# Designing a nanobody against an HPt domain-containing protein

The target is an HPt domain-containing protein from Dubosiella newyorkensis.

Target sequence: MYTLKDCFKELGGSYEEVRKRLPSDKMIVKFLKKFIDDPSFASLQEAIQNKDREQAFLAAHTLKGVCQNLGMHDLYMQANQLSDLLRHEWDEQGVLVFEETVPVYERAIQAIEKI

Starting nanobody, numbered sequentially along its chain: QVQLQESGGGLVQAGGSLRLSCAASGGTFELTAMAWFRQAPGKAREFAAGIHVLLDITDYEDSVKGRFTISRDNAKNTMYLQMNSLKPEDTAVYYCAAIFREYIRSIGKYKYRLYWGKGTQVTVSS

Structure prediction before any mutation:
């Protein structure tokens, strides 16, 4: 049986840490399922394709905050790196980091879908 | 079309406070995230504060943490920036920025656009 603890292992995070912030398993599942519809990743993808630094930064920064609060550590690390790289100026390494972010995002979505 | 309108800027002495407002209007859209950026004279426009609609997660540039507070009022489709303990270094044009999701019928897809207000001047005298 696939548990929230199994899900957080796949996300690179800690069920115990998230439970300190969210008072029930029902609430954790609710917000993880809502993340599936969160537009930050799609907005980030469009911004990278268009070399739109300001949109890419804001989308990555937003994704970083959500991932940190929901215990999605692996995806948080990617979003944090993108946010830092693009905060002040366009950096082509952001394209490479975004390419690395895609499979991390897909694995996070797949893990959440199993709950 | 989507429009963002800032208000509440002005001249204030160091140590004072201002409250900026940003109202979103025009067209059908889905607000996903909003932020305040600022542009000091001769400098690039820089992130100051942001809020994400999921969980109302906020974040701040280090130079404004503890002094600025971002909030929103969903019923008014409006975001606020409360600026306290203002310093001359806070002098800038403050821009509201927001990412909206729109469905584009001609391509059958959602698109995400970053929109900017026209800016509101904040001047902090010593």

Every structure and binding outcome described here is predicted by computation, not measured.

## Step 1: Y112R+R113S

Should we expect Y112R+R113S, in the binder's CDR3 loop, to boost binding?

Prediction: No, expect a decline. The starting nanobody remains the template, the best design so far, on which each step builds.

Binder Y112 lies against target P39, A42, S43 and E46, with backbone hydrogen bonds to E46 and Q55. Arginine keeps all but the P39 contact, while binder position 113 only grazes Q55 either way. Aromatic rings pack well on proline, so that loss may be the cause, though neither substitution is tested alone.

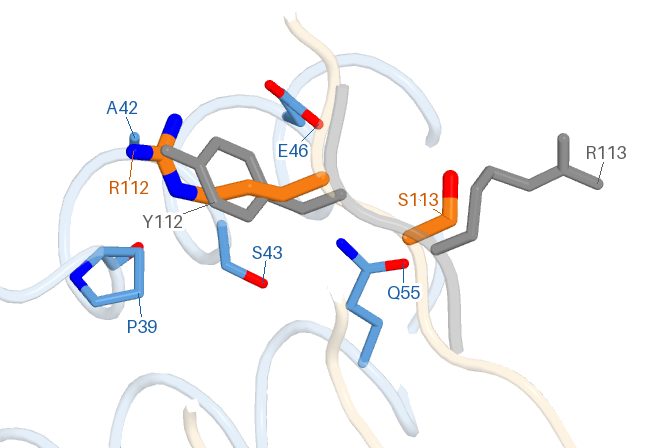
Y112R+R113S beside target P39, E46 and Q55, with old side chains gray, new ones orange and target residues blue. Each close-up shows one of several predicted models, with close polar atoms joined by dashes; a bond that most other predictions lack is treated as absent in the text.

## Step 2: H52G+L55F+I99N

What is H52G+L55F+I99N likely to do to binding?

Prediction: Likely diminish it greatly, so the template stays.

In the template's CDR2, H52 rests on target T62 and V66, and L55 on target F31 and L70. In CDR3, I99 meets target Q55, L58 and A59. The variant cannot be placed reliably, so its contacts are unknown. Removing a side chain, enlarging another and making a third polar could each disturb this packing.

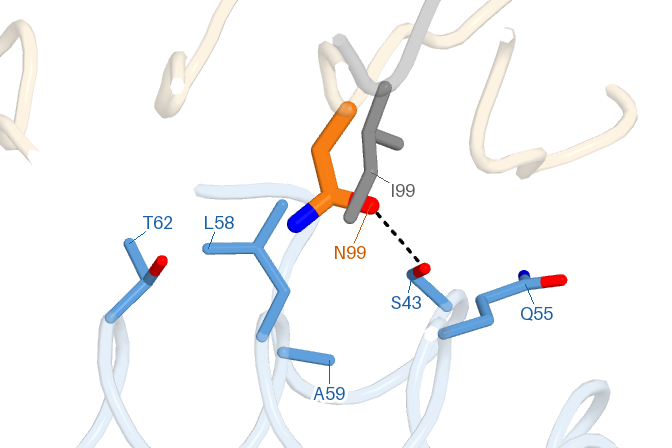
I99N beside target Q55, L58 and A59.

## Step 3: H52L+Y110H+Y112M

Is the H52L+Y110H+Y112M variant a weaker or stronger partner for the target?

Prediction: Much weaker, it appears, and it is set aside.

No dependable binding arrangement emerges. Binder Y110 only brushes target E46 in the template, so suspicion falls more on the other substitutions. Leucine removes a polar ring beside target T62 and V66, and methionine puts a flexible chain where tyrosine covers target P39.

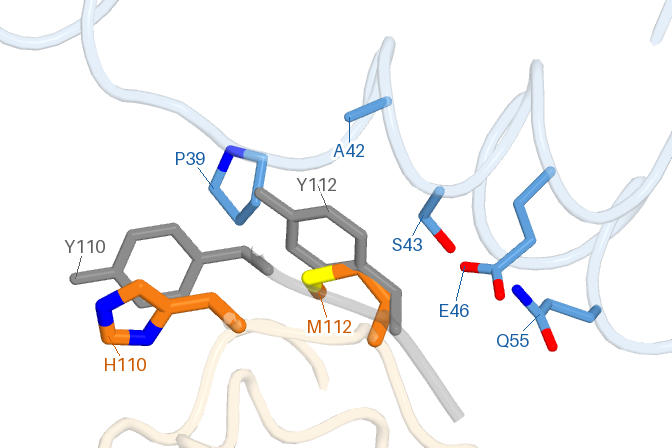
Y110H+Y112M near target P39, S43 and E46.

## Step 4: A35M+Y112A

In deciding what to keep, should we expect A35M+Y112A to bind worse than the template?

Prediction: Yes, far worse, so it is not kept.

Binder A35, in CDR1, touches target L58, where methionine may be too large. Alanine at 112 removes the ring that spans target P39, A42, S43 and E46. Crowding at one site and a gap at the other are plausible, but the modelled complex is too uncertain to confirm either.

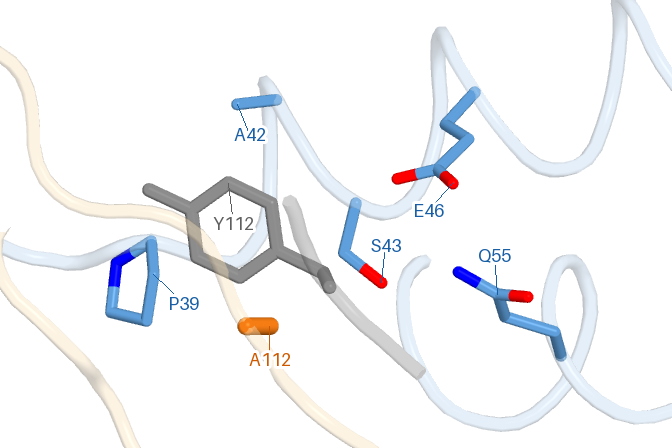
Y112A beside target P39, A42, S43 and E46.

## Step 5: A35Y+R101D+Y112L

Is binding lower or higher after A35Y+R101D+Y112L?

Prediction: Much lower, and the template is unchanged.

Again a bulky residue replaces the alanine facing target L58, the ring over target P39 is removed, and the binder finds no convincing position. The charge reversal at 101 affects a CDR3 residue with no consistent target contact, so any contribution from it is hard to judge.

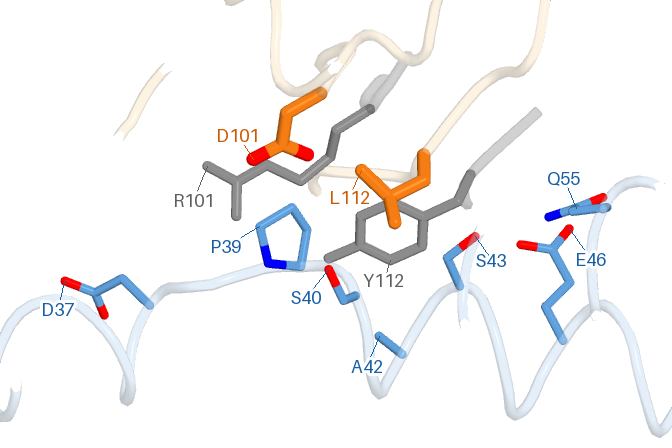
R101D+Y112L with target D37, P39, S43 and E46.

## Step 6: H52K+I99V

Should we expect H52K+I99V to strengthen binding?

Prediction: No, expect a steep decline. Neither substitution is retained.

Lysine brings a long, charged side chain to the uncharged surface of target T62 and V66. Valine shortens the binder's reach toward target Q55, L58 and A59. Either could be costly, but there is no trustworthy structure of the variant to inspect.

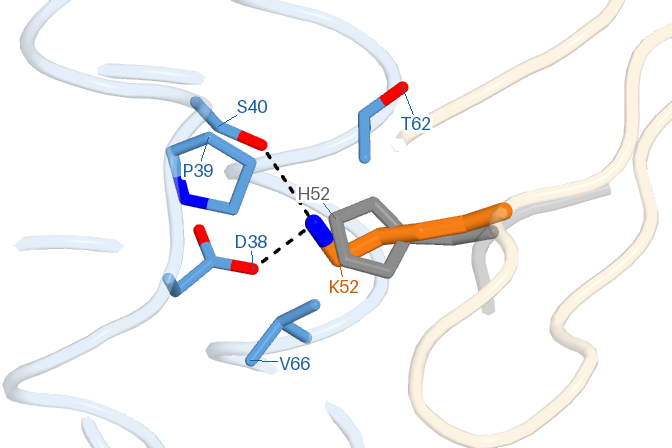
H52K near target D38, T62 and V66.

## Step 7: H52N+K111R

What is H52N+K111R likely to do to binding?

Prediction: Likely enhance it greatly. This variant becomes the template.

Binder N52 keeps histidine's contacts with target T62 and V66 and adds a hydrogen bond to target D38, a natural pairing of amide donor and carboxylate acceptor. Nearby, binder L54 gains a backbone hydrogen bond to target K34 and contact with D37. Binder F47 also reaches target L58, although binder L114 loses its backbone bond to target Q55.

CDR3 position 111 merely skims target E46 before and after. N52 is therefore the likelier source of the gain, but the paired change cannot establish that.

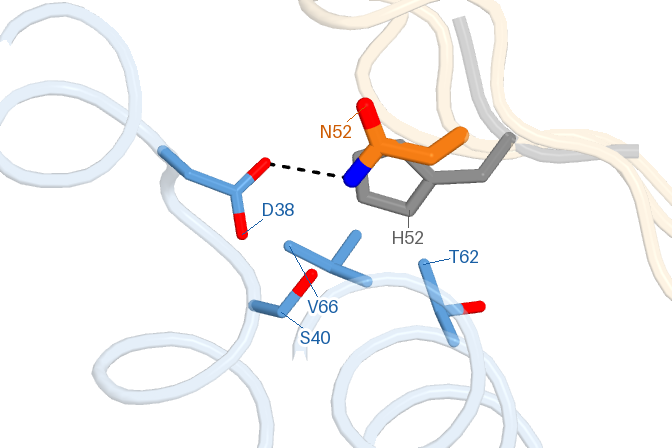
H52N with target D38, S40, T62 and V66.

## Step 8: T32I+A33P+L54F

Does T32I+A33P+L54F make the binder a weaker or stronger partner?

Prediction: Far weaker, it appears, so the step 7 template stands.

In CDR1, I32 loses threonine's contact with target P39, while P33 settles against target L58 and T62. Binder F54 trades target D37 and D38 for the hydrophobic F31, V66 and L70, giving up the backbone bond to K34. The bond from binder N52 to D38 also goes, suggesting that the new packing does not repay the lost polar contacts.

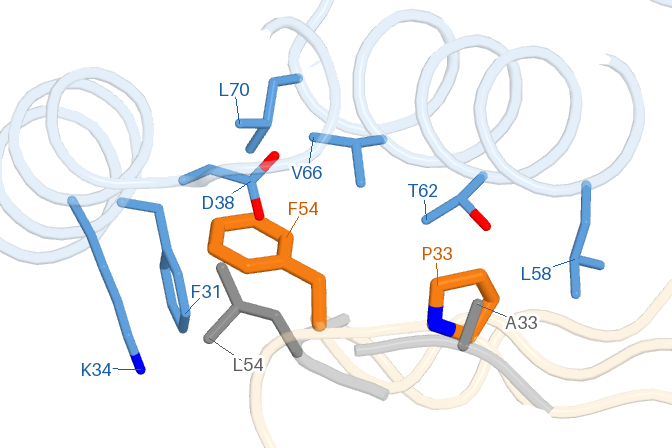
A33P+L54F near target F31, K34, L58 and T62, with the old binder laid onto the new pose.

## Step 9: T32M+I57V

Should the T32M+I57V variant bind worse than the template?

Prediction: Yes, much worse, and it is dropped.

Binder M32 extends from target P39 to S40 and S43. In CDR2, the shorter V57 keeps target N69 but touches G65 instead of V66. Binder R111 gains a salt bridge to target E46, yet binder L54 loses target D37 and its backbone bond to K34. A change in how CDR2 sits may outweigh the additions.

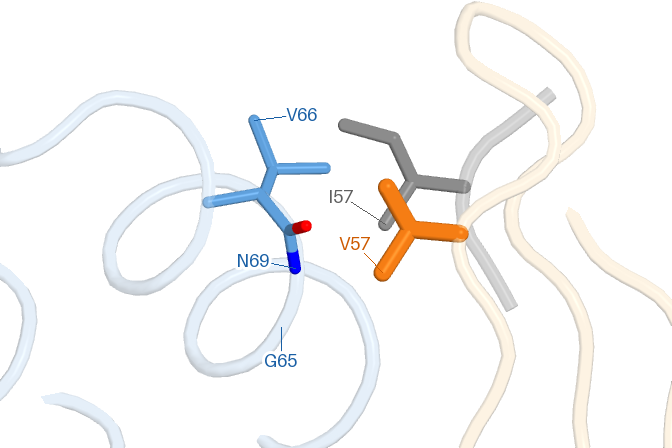
I57V beside target G65, V66 and N69.

## Step 10: N52L+L54F

Is binding lower or higher after N52L+L54F?

Prediction: Far lower, leaving the template as it is.

Binder L52 touches target G65 and V66, but its hydrocarbon side chain cannot hydrogen-bond to D38. Binder F54 again leaves target D37 and D38 for V66 and L70 and loses the backbone bond to K34. As in step 8, greasy contacts seem a poor exchange for these bonds.

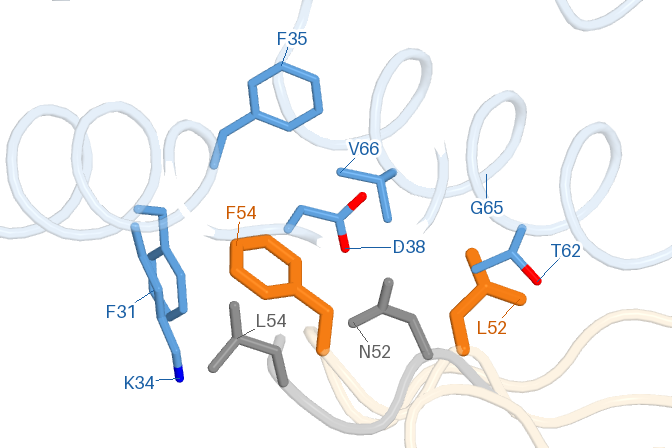
N52L+L54F with target K34, D38, G65 and V66.

## Step 11: L55E+I57T+I99F

Should we expect a boost in binding from L55E+I57T+I99F?

Prediction: No, expect a large decline. Nothing carries forward.

The variant's placement is unreliable, so the clues come from the template. There, binder L55 touches target K34, D38 and V66, and a glutamate could be repelled by D38. Threonine at 57 offers target V66 less hydrophobic surface, while phenylalanine at 99 may crowd target Q55 and L58.

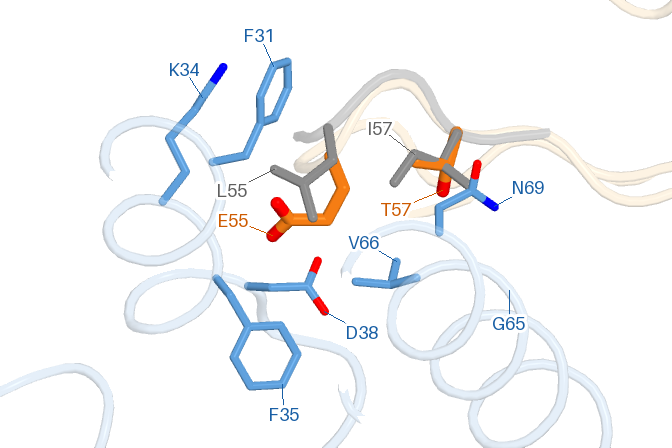
L55E+I57T near target K34, D38, V66 and N69, with the variant laid onto the template's pose.

## Step 12: L55E+D59N+I99R

What is L55E+D59N+I99R likely to do to binding?

Prediction: Likely diminish it sharply, so the template holds.

Binder E55 loses leucine's packing and sits close to the similarly charged target D38, supporting the repulsion suggested in step 11. Binder R99 hydrogen-bonds to target S43 but leaves Q55 and L58. In CDR2, N59 touches target H61 just as aspartate does, making it the least obvious culprit.

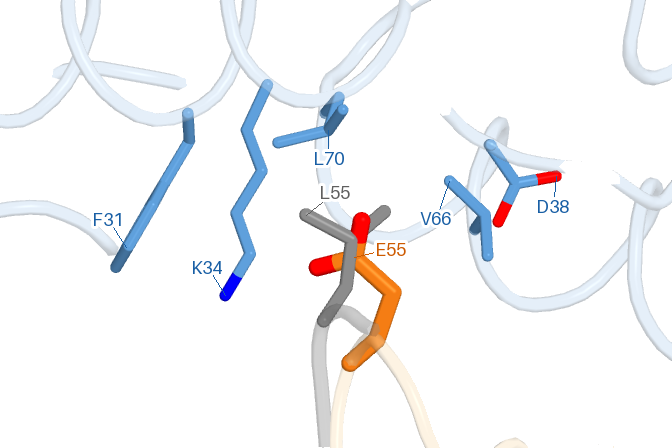
L55E among target F31, K34, D38 and V66.

## Step 13: N52I+D59R

Is the N52I+D59R variant a weaker or stronger partner for the target?

Prediction: Much weaker, it appears, and it is discarded.

Binder I52 keeps target T62 and touches G65, but loses V66 and the hydrogen bond to D38. Its neighbors L54 and L55 lose target D37 and K34, respectively. Binder R59 still leans on target H61, so the contacts point toward position 52, though the charge reversal may also matter.

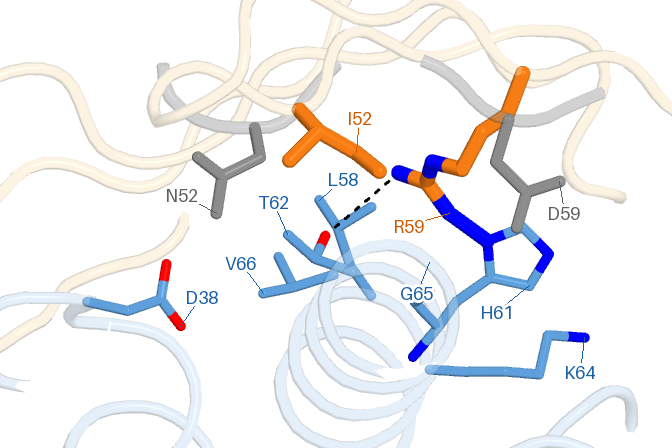
N52I+D59R with target D38, H61, T62 and G65.

## Step 14: T32L+I99H+L114S

As we choose what to keep, should T32L+I99H+L114S bind worse than the template?

Prediction: Yes, far worse, so we keep the template.

These binder positions all touch the target in the template: T32 at P39, I99 at Q55 and L58, and L114 at E54 and Q55. Polar histidine and small serine may undo CDR3's hydrophobic packing, but the variant yields no reliable complex in which to check.

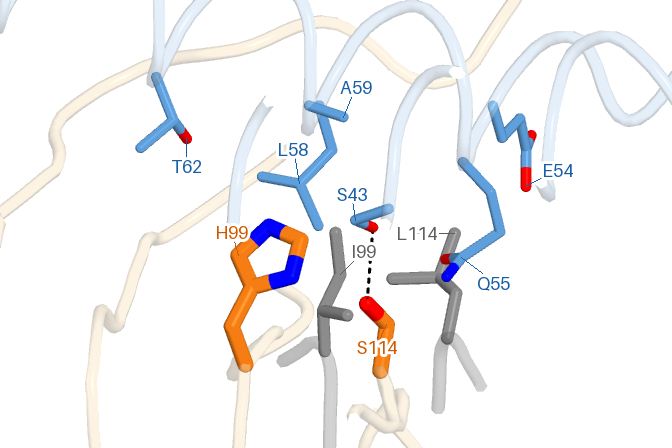
I99H+L114S beside target E54, Q55 and L58.

## Step 15: L54V+R111I

Is binding lower or higher after L54V+R111I?

Prediction: Lower, and the pair is not adopted.

Binder V54 preserves the backbone bond to target K34 but loses leucine's packing against K34, D37 and D38, perhaps because it is too short. Binder L55 also loses D38, and Y112 its backbone bond to target Q55. Position 111 hardly meets target E46 either way, although losing a positive charge near that acid could contribute.

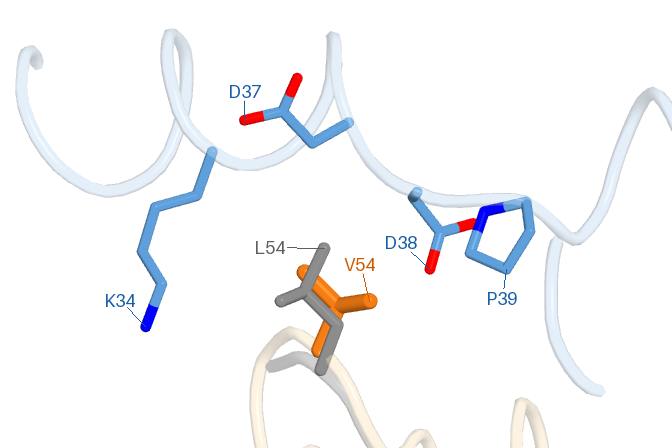
L54V beside target K34, D37 and D38.

## Step 16: E102R+Y103W+R113K

Should we expect E102R+Y103W+R113K to boost binding?

Prediction: Yes, a boost is likely. All three substitutions join the template.

The contacts do not explain this result. CDR3 positions 102 and 103 make no persistent target contact before or after, and 113 only grazes target Q55. Binder Y112 even loses its backbone bond to Q55. A change in loop shape or overall charge is possible, but no single substitution can be credited.

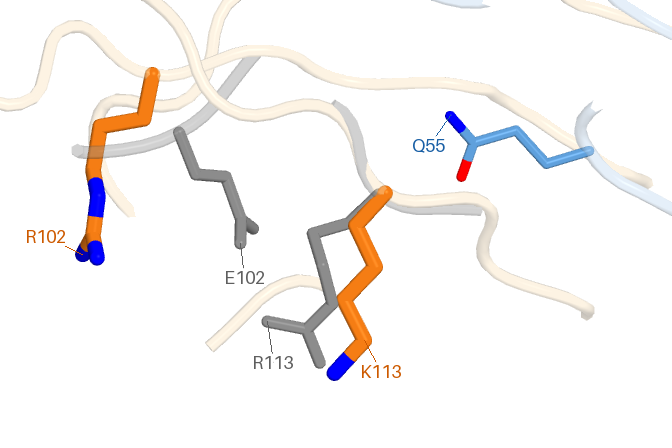
E102R+R113K shown with target Q55.

## Step 17: N52T+L55R

What is N52T+L55R likely to do to binding?

Prediction: Likely diminish it greatly, so the step 16 template stays.

Binder T52 retains only target T62. Although polar, threonine makes no bond to D38, suggesting that asparagine's reach and geometry matter. Binder R55 leaves target K34, F35, D38 and V66 to touch F31 and hydrogen-bond to N69. Binder L54 also loses target D37, D38 and its backbone bond to K34.

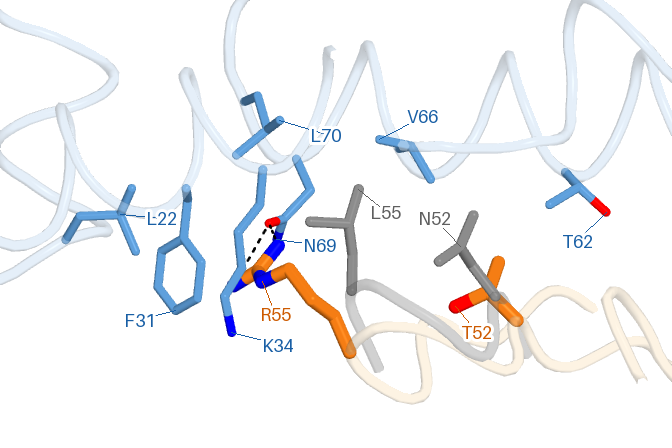
N52T+L55R with target F31, T62, V66 and N69.

## Step 18: I57S+R101I+Y112F

Is the I57S+R101I+Y112F variant a weaker or stronger partner?

Prediction: Far weaker, it appears, and it is not carried forward.

Binder F112 reproduces tyrosine's contacts, and position 101 loses only a glancing touch on target P39. Binder S57 keeps target V66 but loses N69 and L70, making it the leading suspect. New salt bridges, from binder D59 to target K64 and binder R111 to target E46, apparently do not compensate.

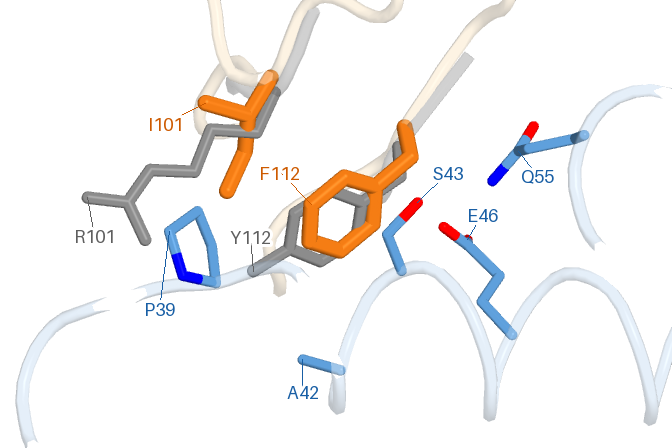
R101I+Y112F near target P39, A42, S43 and E46.

## What this target wants from a binder

The best predicted design is the step 16 template, H52N+E102R+Y103W+K111R+R113K. Its interface is modelled with confidence, and it is expected to bind far better than the starting nanobody.

Final sequence: QVQLQESGGGLVQAGGSLRLSCAASGGTFELTAMAWFRQAPGKAREFAAGINVLLDITDYEDSVKGRFTISRDNAKNTMYLQMNSLKPEDTAVYYCAAIFRRWIRSIGKYRYKLYWGKGTQVTVSS

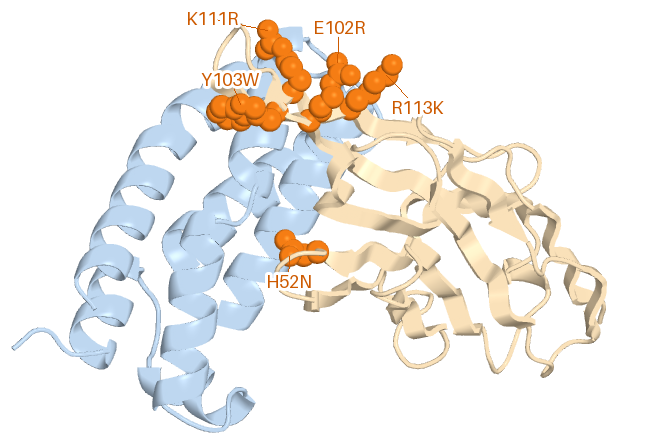
The final complex, with the target pale blue, the binder pale orange and side chains that differ from the start as orange spheres.

The predictions favor a CDR2 that combines a well-placed polar group with aliphatic packing. Binder N52 hydrogen-bonds to target D38, and L54 lies along K34, D37 and D38 with a backbone bond to K34. Binder L55 and I57 cover the patch around target F35, V66 and L70.

Elsewhere they favor a small binder residue at 35 against target L58, aliphatic I99 and L114 around target Q55, and an aromatic ring at 112 over target P39. Binder T32 and D59 are retained against target P39 and H61. The unvaried framework adds aromatic contacts through F37, F47 and W116, plus salt bridges from R45 to target E54 and from E61 to target R87.

Because substitutions always come in groups, advice on single positions is inference. The predictions argue against replacing the binder's N52, resizing L54, putting a charge at 55, shortening I57, enlarging A35, altering I99 or removing the ring at 112. They give little reward for new contacts gained at the expense of CDR2's hold on target K34 and D38.